Point edits on a 64-residue minibinder against a DUF1203 domain protein, worked through one at a time

The target is a DUF1203 domain-containing protein from Pseudomonadota; DUF marks a domain of unknown function. Everything below, the structures as well as the binding outcomes, was computed, and none of it was measured. Whether any of these designs really binds is unknown.

Target sequence: MSFRITGLNPTSFRHLYGMSDADLSALNVRRYTADRLPGFPDRVELRDAEPGESVLLLNYTHQPEQTPYRSSHAIFVREGAEVQYDEIDTIPDSLGVRLMALRAFDARHDMIATEIVDGTQLKSLIGQFFDIPEAAYLHAHYARRGCYAARIDRTQEG

Starting binder: DEEKEKFIEKVLEKAKKKLSEKEFKEFKEEFLAFMEHVDFDMIYKGLGNKTIVVDDGKLKVEKN

Folding the sequences together gives this model.
Amino acid sequence: MSFRITGLNPTSFRHLYGMSDADLSALNVRRYTADRLPGFPDRVELRDAEPGESVLLLNYTHQPEQTPYRSSHAIFVREGAEVQYDEIDTIPDSLGVRLMALRAFDARHDMIATEIVDGTQLKSLIGQFFDIPEAAYLHAHYARRGCYAARIDRTQEG
Amino acid sequence: DEEKEKFIEKVLEKAKKKLSEKEFKEFKEEFLAFMEHVDFDMIYKGLGNKTIVVDDGKLKVEKN
């Protein structure tokens, strides 16, 4: 079984890069300068911002479907992120170093399984969840604050 | 939903008047991707009497 983890598409955020603080505030987006590592996990490239890098904090609807599981959360996007993370059978470092919540959704977008694991065990849990025939895709969340981290899919090549 | 669709339509109409065909296509793609996943009520109420336009490939907030 092979899996694919993808970051968010930078198209959704590119126009925010370089906006003034006043214009960002009018859109309820906040700019921060990362001051520690780890601490500011970007969702496009799925890596922590380095100290000194600029990140944007915004509310993002990671489950937009019309179910009871419709949800959004504050996320960081590194200002200037352009390379969408997209890797097969690989756990990005930003997930691997953290306590993670993994959520499985079926084709109706209902949540059918969830567990919390150390990021070092995430690969094993992904395999277990995709052994559930009805699991259509997974979401990873950083467990401490509950914020959305990444989408995980089965690959047909696996 | 109706308010969101009307807001998007107004922003796109303004952008179409100000941009070349190529610039407008890029703006529309990025703006729709942004609006799909962000909280419309937070944006709409945060703007007050202002609106969103494009300037030098970026969104800018301007008075209506």
């Amino acid at each position: 079984m092979s899996f694919r983890i993808t970051g968010l598409n930078p198209t959704s955020f590119r126009h925010l890069y370089g906006m003034s603080d006043a214009d960002l505030s009018a859109l309820n987006v906040r700019r921060y300068t990362a001051d520690r590592l780890p601490g500011f996990p970007d969702r496009v490239e799925l890596r922590d911002a380095e100290p000194g890098e600029s990140v944007l904090l915004l509310n993002y609807t990671h489950q937009p479907e019309q179910t009871p599981y419709r949800s959004s959360h504050a996320i960081f996007v590194r200002e200037g992120a352009e390379v969408q993370y997209d890797e097969i059978d690989t756990i990005p470092d930003s997930l691997g170093v953290r306590l993670m919540a993994l959520r499985a959704f079926d084709a109706r977008h209902d949540m059918i399984a969830t567990e919390i694991v150390d990021g070092t065990q995430l690969k094993s849990l992904i395999g277990q969840f995709f052994d559930i025939p009805e699991a259509a895709y997974l979401h990873a969340h950083y467990a401490r604050r509950g914020c959305y981290a990444a989408r995980i899919d089965r690959t047909q090549e696996g | 939903d109706e308010e969101k669709e009307k807001f998007i339509e107004k922003v796109l109409e303004k952008a179409k008047k100000k941009l070349s065909e190529k610039e407008f296509k890029e703006f529309k793609e990025e703006f729709l991707a942004f609006m799909e996943h962000v909280d419309f009520d937070m944006i709409y109420k945060g703007l007050g009497n202002k609106t969103i336009v494009v300037d030098d490939g970026k969104l800018k907030v301007e008075k209506n």

The starting binder has three helices followed by two short strands. Helix 2 lay along the target's T11–L16 helix: the binder's E30 packed on T11 and formed a salt bridge with R14, A33 sat against T11 and S12, and F34 covered H15 and L16. Just past that helix, H37 packed on the target's Y60, and its backbone hydrogen-bonded to T61. At the start of helix 3, M42 sat on N28. The strands covered a greasier patch, with I52 on L27, L59 on H15 and M19, and V61 on D23, A26 and L27. Each mutant below was made from the best design at that point, which I'll call the reference.

The first mutant was V61P, in strand 2. Scored against the target, it gave a predicted loss in affinity, so the starting design stayed the reference. V61 had been packing on the target's D23, A26 and L27. With proline there, the model didn't settle on a placement clear enough to read new contacts from. My inference is that proline's rigid ring is awkward in a strand, whereas valine is at home there.

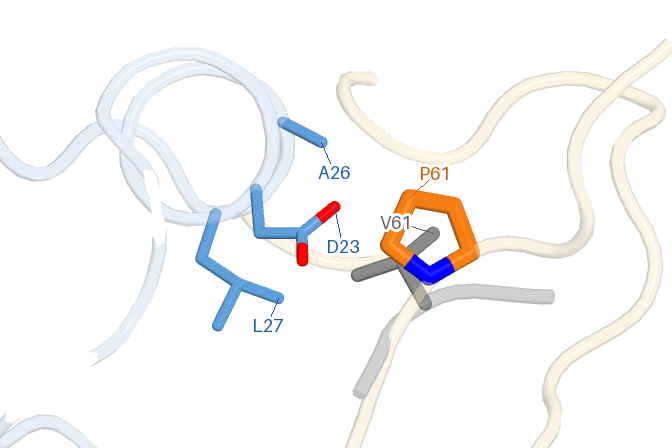
Close-up of V61P near the target's D23, A26 and L27, with the old side chain in gray, the new one in orange and the target's residues in blue. Throughout, dashed lines are the polar contacts of just the one model drawn; the text goes by what most predictions agree on, which may be fewer bonds.

Next came I43V, in helix 3. This mutant's predicted grip on the target was looser than before, and the reference did not change. I43 had only brushed the target's A26, L27 and N28, and the position of V43 was too uncertain to list contacts for. Valine is one carbon shorter than isoleucine, so a likely reason is that it reached this greasy spot less well.

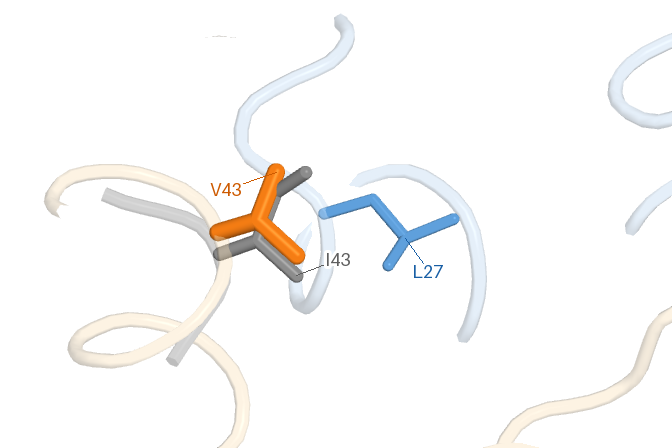
Close-up of I43V beside the target's L27.

The G46S mutant changed another helix 3 position. It was predicted to bind the target more avidly than the reference, and it became the new one. G46 had no side chain to offer and merely grazed A26. The side chain of S46 hydrogen-bonded to the target's backbone at S25 and A26. The backbone hydrogen bond from M42 to N28 disappeared, so there was a cost too. The gain probably came from putting a small polar group where exposed target backbone could use one.

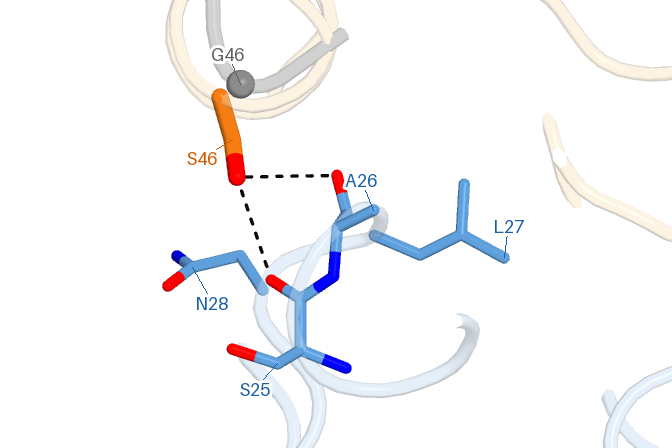
Close-up of G46S with the target's S25, A26, L27 and N28.

Then two edits were made together, K25E/H37V. Computationally, this mutant bound favorably compared with the reference, and both edits were carried forward. Residue 25, in helix 2, had no steady target contact as lysine or as glutamate. At 37, valine still packed on Y60, added S12, and kept the backbone hydrogen bonds to T61. A compact greasy side chain seems to suit that spot, but the two edits were never separated, so neither can claim the gain.

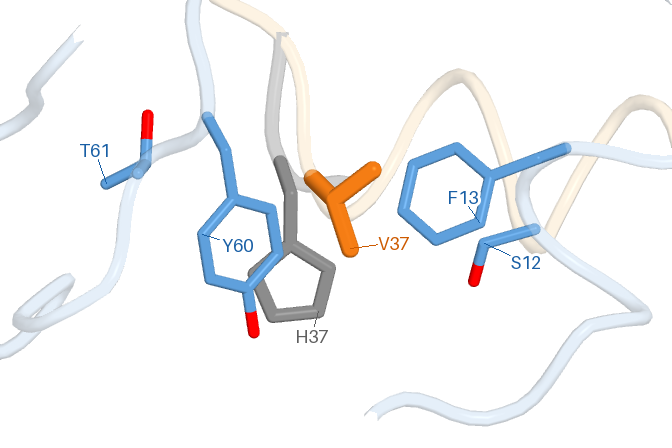
Close-up of H37V with the target's S12, F13, Y60 and T61.

The E30S mutant went back to helix 2. In simulations of the complex, it was predicted to bind less favorably than the reference, so E30 was kept. E30 had packed on T11 and R14 and held a salt bridge with R14. S30 made hydrogen bonds of its own, to H15 and to the target's backbone at T11, R14 and H15, but it has no charge to pair with R14. Losing that charge pairing is the likeliest reason, and the new hydrogen bonds evidently didn't make up for it.

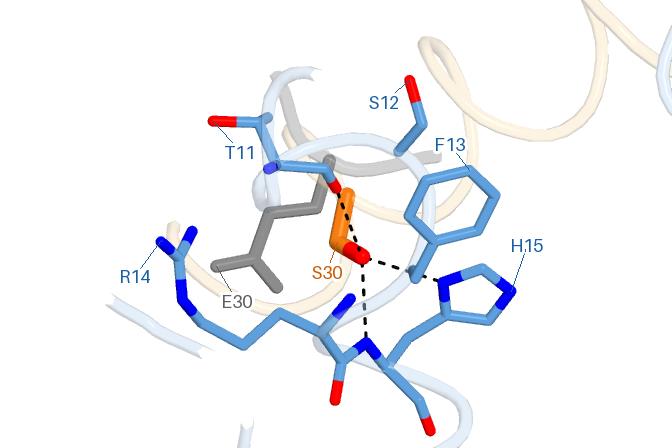
Close-up of E30S with the target's T11, S12, F13, R14 and H15.

M42L/V61P paired a helix 3 edit with the strand 2 proline. If tested, this mutant would be expected to come out far behind the reference, and neither edit was kept. Beforehand, M42 lightly touched N28 and N59, while V61 packed on D23, A26 and L27 and hydrogen-bonded to D23 through its backbone. Afterwards neither new residue had a placement worth trusting. Proline in the strand is a plausible culprit, since V61P had already looked worse alone, but this mutant can't say what M42L did.

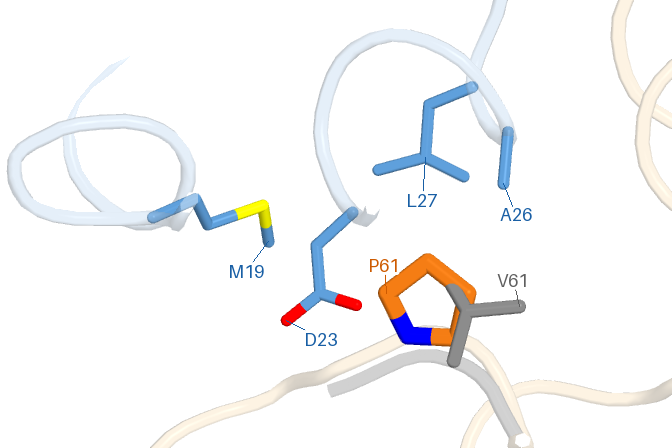
Close-up of V61P, from the M42L/V61P mutant, near the target's M19, D23, A26 and L27.

Position 43 was edited again, this time as I43M. Scored against the target, the mutant showed a predicted loss in affinity, and isoleucine stayed. Both side chains packed on the target's L27. Elsewhere, A33 gained a backbone hydrogen bond to S12 while V37 lost one to T61. The contacts at 43 don't explain the drop. One possible reason is that methionine is floppier than isoleucine and costs more to hold still.

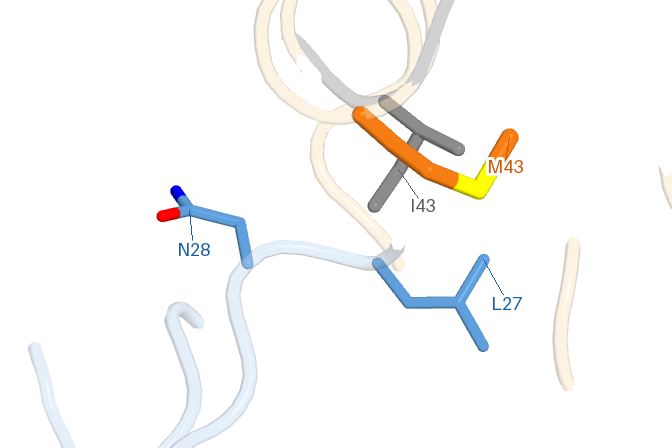
Close-up of I43M with the target's L27 and N28.

Four edits were then made at once: M42L/Y44K/I52L/K58R. The mutant's predicted grip on the target was tighter than before, and all four went into the new reference. L42 packed on N59, where M42 had only skimmed N28 and N59. L52 kept the contact with L27 that I52 had made. R58 hydrogen-bonded through its side chain to the backbone of Y17, where K58 had no steady contact, and K44 touched nothing, just like Y44. The backbone of L47 also picked up a hydrogen bond to the backbone of A26. Arginine's long, polar side chain is a reasonable candidate for part of the gain, but with four edits together the credit can't be assigned.

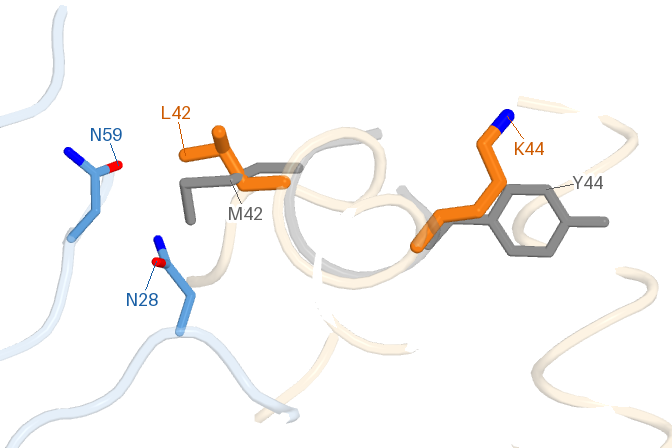
Close-up of M42L and Y44K with the target's N28 and N59.

V61P was then tried on this new background. It was predicted to bind the target less avidly than the reference, so V61 stayed. This time the proline was placed clearly, and it still packed on D23 and A26. What went missing was the backbone hydrogen bond from residue 61 to D23, along with backbone hydrogen bonds from V37 to T61 and from L47 to A26. Proline's backbone nitrogen carries no hydrogen, which limits its hydrogen bonding and probably contributed to the loss.

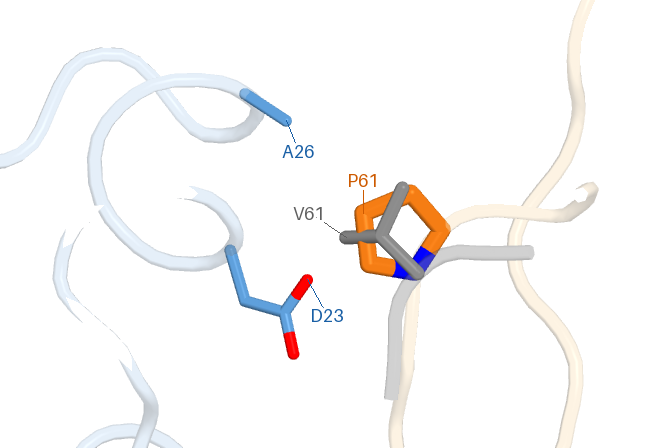
Close-up of V61P with the target's D23 and A26.

The E26K mutant swapped a negative charge for a positive one in helix 2. Computationally, it bound favorably compared with the reference, and K26 was carried forward. Neither E26 nor K26 had a steady contact with the target, and no other contact changed noticeably. The contacts therefore give no reason for the gain, and I wouldn't invent one.

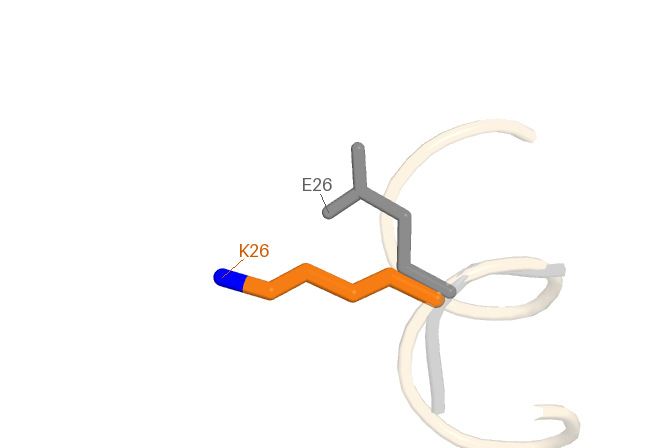
Close-up of E26K, with no target residue close enough to be drawn.

V61P was tested once more, now alongside K26. In simulations of the complex, it was predicted to bind less favorably than the reference, and valine was retained. P61 again packed on D23 and A26 but lacked the backbone hydrogen bond to D23. L47's backbone hydrogen bond to A26 was lost as well, and E30 no longer packed on R14. The same inference fits: the packing survived the edit, but the strand's backbone pairing did not.

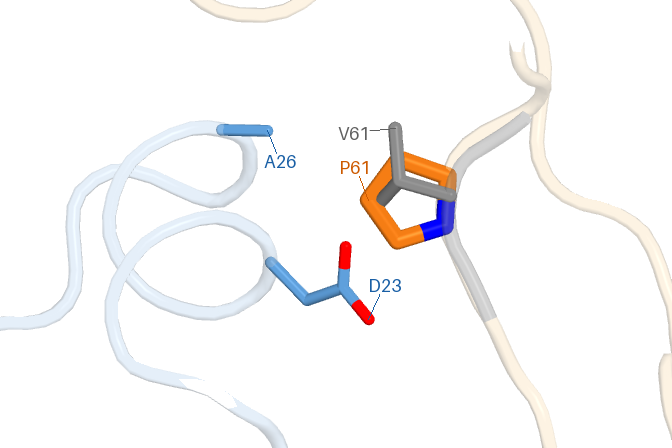
Close-up of V61P, on the background carrying K26, with the target's D23 and A26.

I43M also got another look on this background. If tested, it would be expected to come out behind the reference, so I43 stayed in place. M43 packed on L27 just as I43 had. S46 even gained side-chain hydrogen bonds to the target's backbone at S25, A26 and N28, which makes the result harder to read from contacts. Methionine's extra flexibility remains a possible reason, but only that.

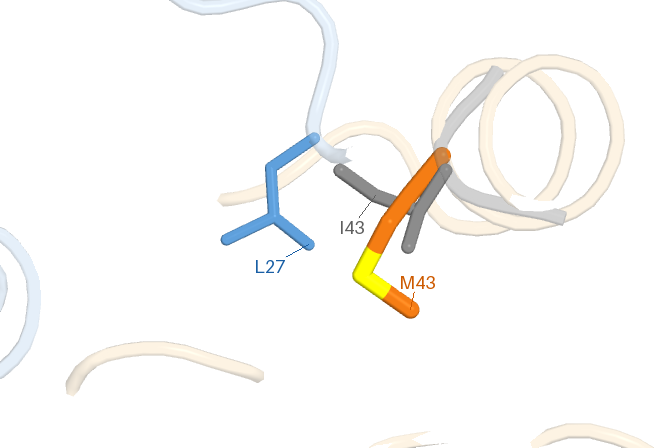
Close-up of I43M, on the background carrying K26, beside the target's L27.

The next mutant was V53G, in strand 1. Scored against the target, it showed a predicted gain in affinity and became the reference. Neither V53 nor G53 had a steady target contact. S46 gained hydrogen bonds to the backbone of S25, A26 and N28, but the same bonds had appeared in the weaker-ranked I43M mutant, so they can't be the whole story. Glycine is smaller and more flexible, which may have let the strand settle differently. That is a guess.

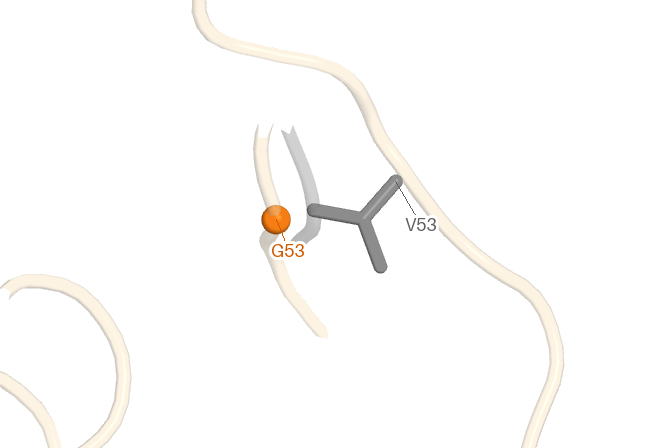
Close-up of V53G, with no target residue close enough to be drawn.

K26Y/L59E combined a helix 2 edit with one in strand 2. The mutant's predicted grip on the target was much looser than before, and both edits were dropped. L59 had packed on H15 and M19, while E59 had no steady contact. K26 had only grazed R14, and Y26 didn't hold on to anything either. The whole binder shifted on the target, with F27, E30 and F31 now against H15. Replacing a greasy side chain with a charged one at 59 is a likely cause, though the two edits weren't tested apart.

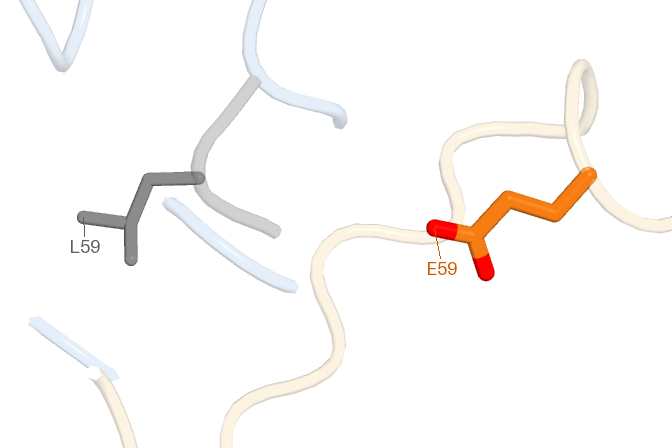
Close-up of L59E, with the old binder laid onto the new pose and no target residue close enough to be drawn.

E29M put a greasy side chain on helix 2. The mutant was predicted to bind the target about as well as the reference, so E29 was left alone. Both E29 and M29 packed on T11. Nearby, F27 and E30 picked up contacts with H15 while F34 let go of it. Since the contact with T11 survived either way, this spot probably doesn't depend on charge.

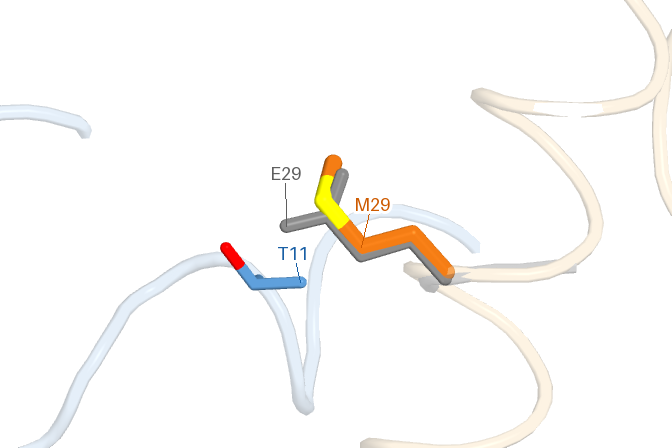
Close-up of E29M beside the target's T11.

L52Q changed strand 1. Computationally, this mutant bound far less favorably than the reference, and L52 stayed. L52 had packed on the target's L27, whereas Q52 had no steady contact. The binder also shifted, losing V37's packing on S12 and S46's hydrogen bond to the backbone of A26. The likely reason is simple polarity: glutamine is a poor partner for a leucine.

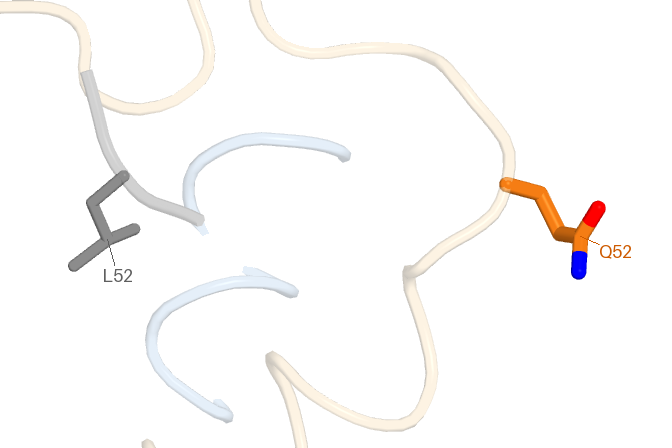
Close-up of L52Q, with the old binder laid onto the new pose and no target residue close enough to be drawn.

A33T enlarged a small residue in helix 2. In simulations of the complex, it was predicted to bind less favorably than the reference, so the alanine was kept. A33 had packed on T11 and S12, with a backbone hydrogen bond to S12. T33 packed on T11 and hydrogen-bonded to its backbone, but lost S12 altogether. The extra bulk probably fitted poorly in a close helix-to-helix contact.

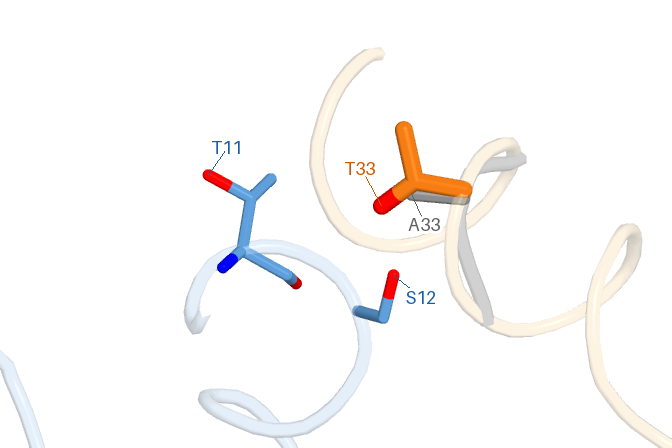
Close-up of A33T with the target's T11 and S12.

Finally, F34Y added a hydroxyl to a helix 2 aromatic. If tested, it would be expected to come out level with the reference, and F34 stayed. Both side chains packed on H15 and L16. The hydroxyl found no hydrogen bond with the target, which fits a flat result: the aromatic ring was kept and nothing else was gained.

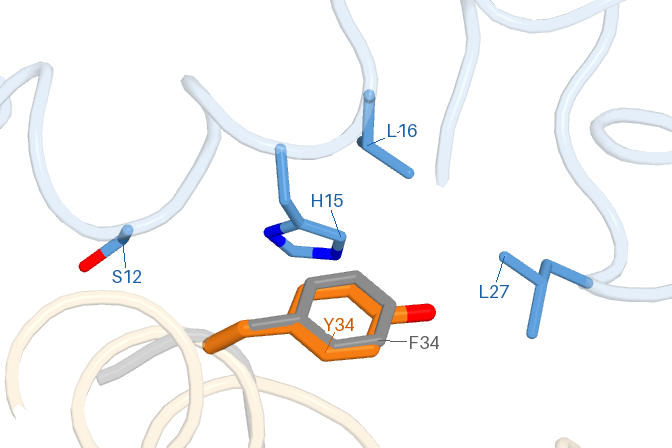
Close-up of F34Y with the target's S12, H15, L16 and L27.

That leaves the V53G mutant as the overall best. It differs from the start by K25E, E26K, H37V, M42L, Y44K, G46S, I52L, V53G and K58R, and is predicted to bind far better than the starting design.

Final binder: DEEKEKFIEKVLEKAKKKLSEKEFEKFKEEFLAFMEVVDFDLIKKSLGNKTLGVDDGRLKVEKN

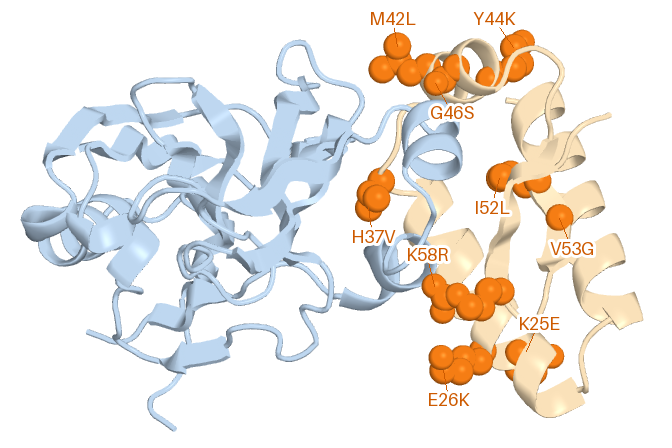
The whole final complex, with the target in pale blue, the binder in pale orange, and the side chains that differ from the start as orange spheres.

So what does this target want from a binder? Against its T11–L16 helix, the predictions favor an acidic residue at 30 to pair with R14, a small one at 33 to sit close to T11 and S12, and an aromatic at 34 over H15 and L16, where phenylalanine and tyrosine did equally well. Position 29 tolerated both glutamate and methionine.

Around L27, they favor greasy side chains. At 43, isoleucine was preferred to both valine and methionine. At 52, leucine served well and glutamine was strongly disfavored. Leucine at 59, over H15 and M19, also looks worth keeping, though glutamate there was only tried together with K26Y. At 61, valine beat proline on every background tried, so keep proline out of that strand.

Serine at 46 is the clearest polar gain, because it reaches target backbone that glycine couldn't. Valine at 37, leucine at 42 and arginine at 58 make sensible contacts, but each arrived with other edits, so their individual worth is unproven. K26 and G53 were each favored on their own without touching the target, a reminder that a contact list doesn't explain everything. In short, the predictions favor keeping the charge facing R14, keeping the patch around L27 greasy, and avoiding polar swaps there or added bulk at 33.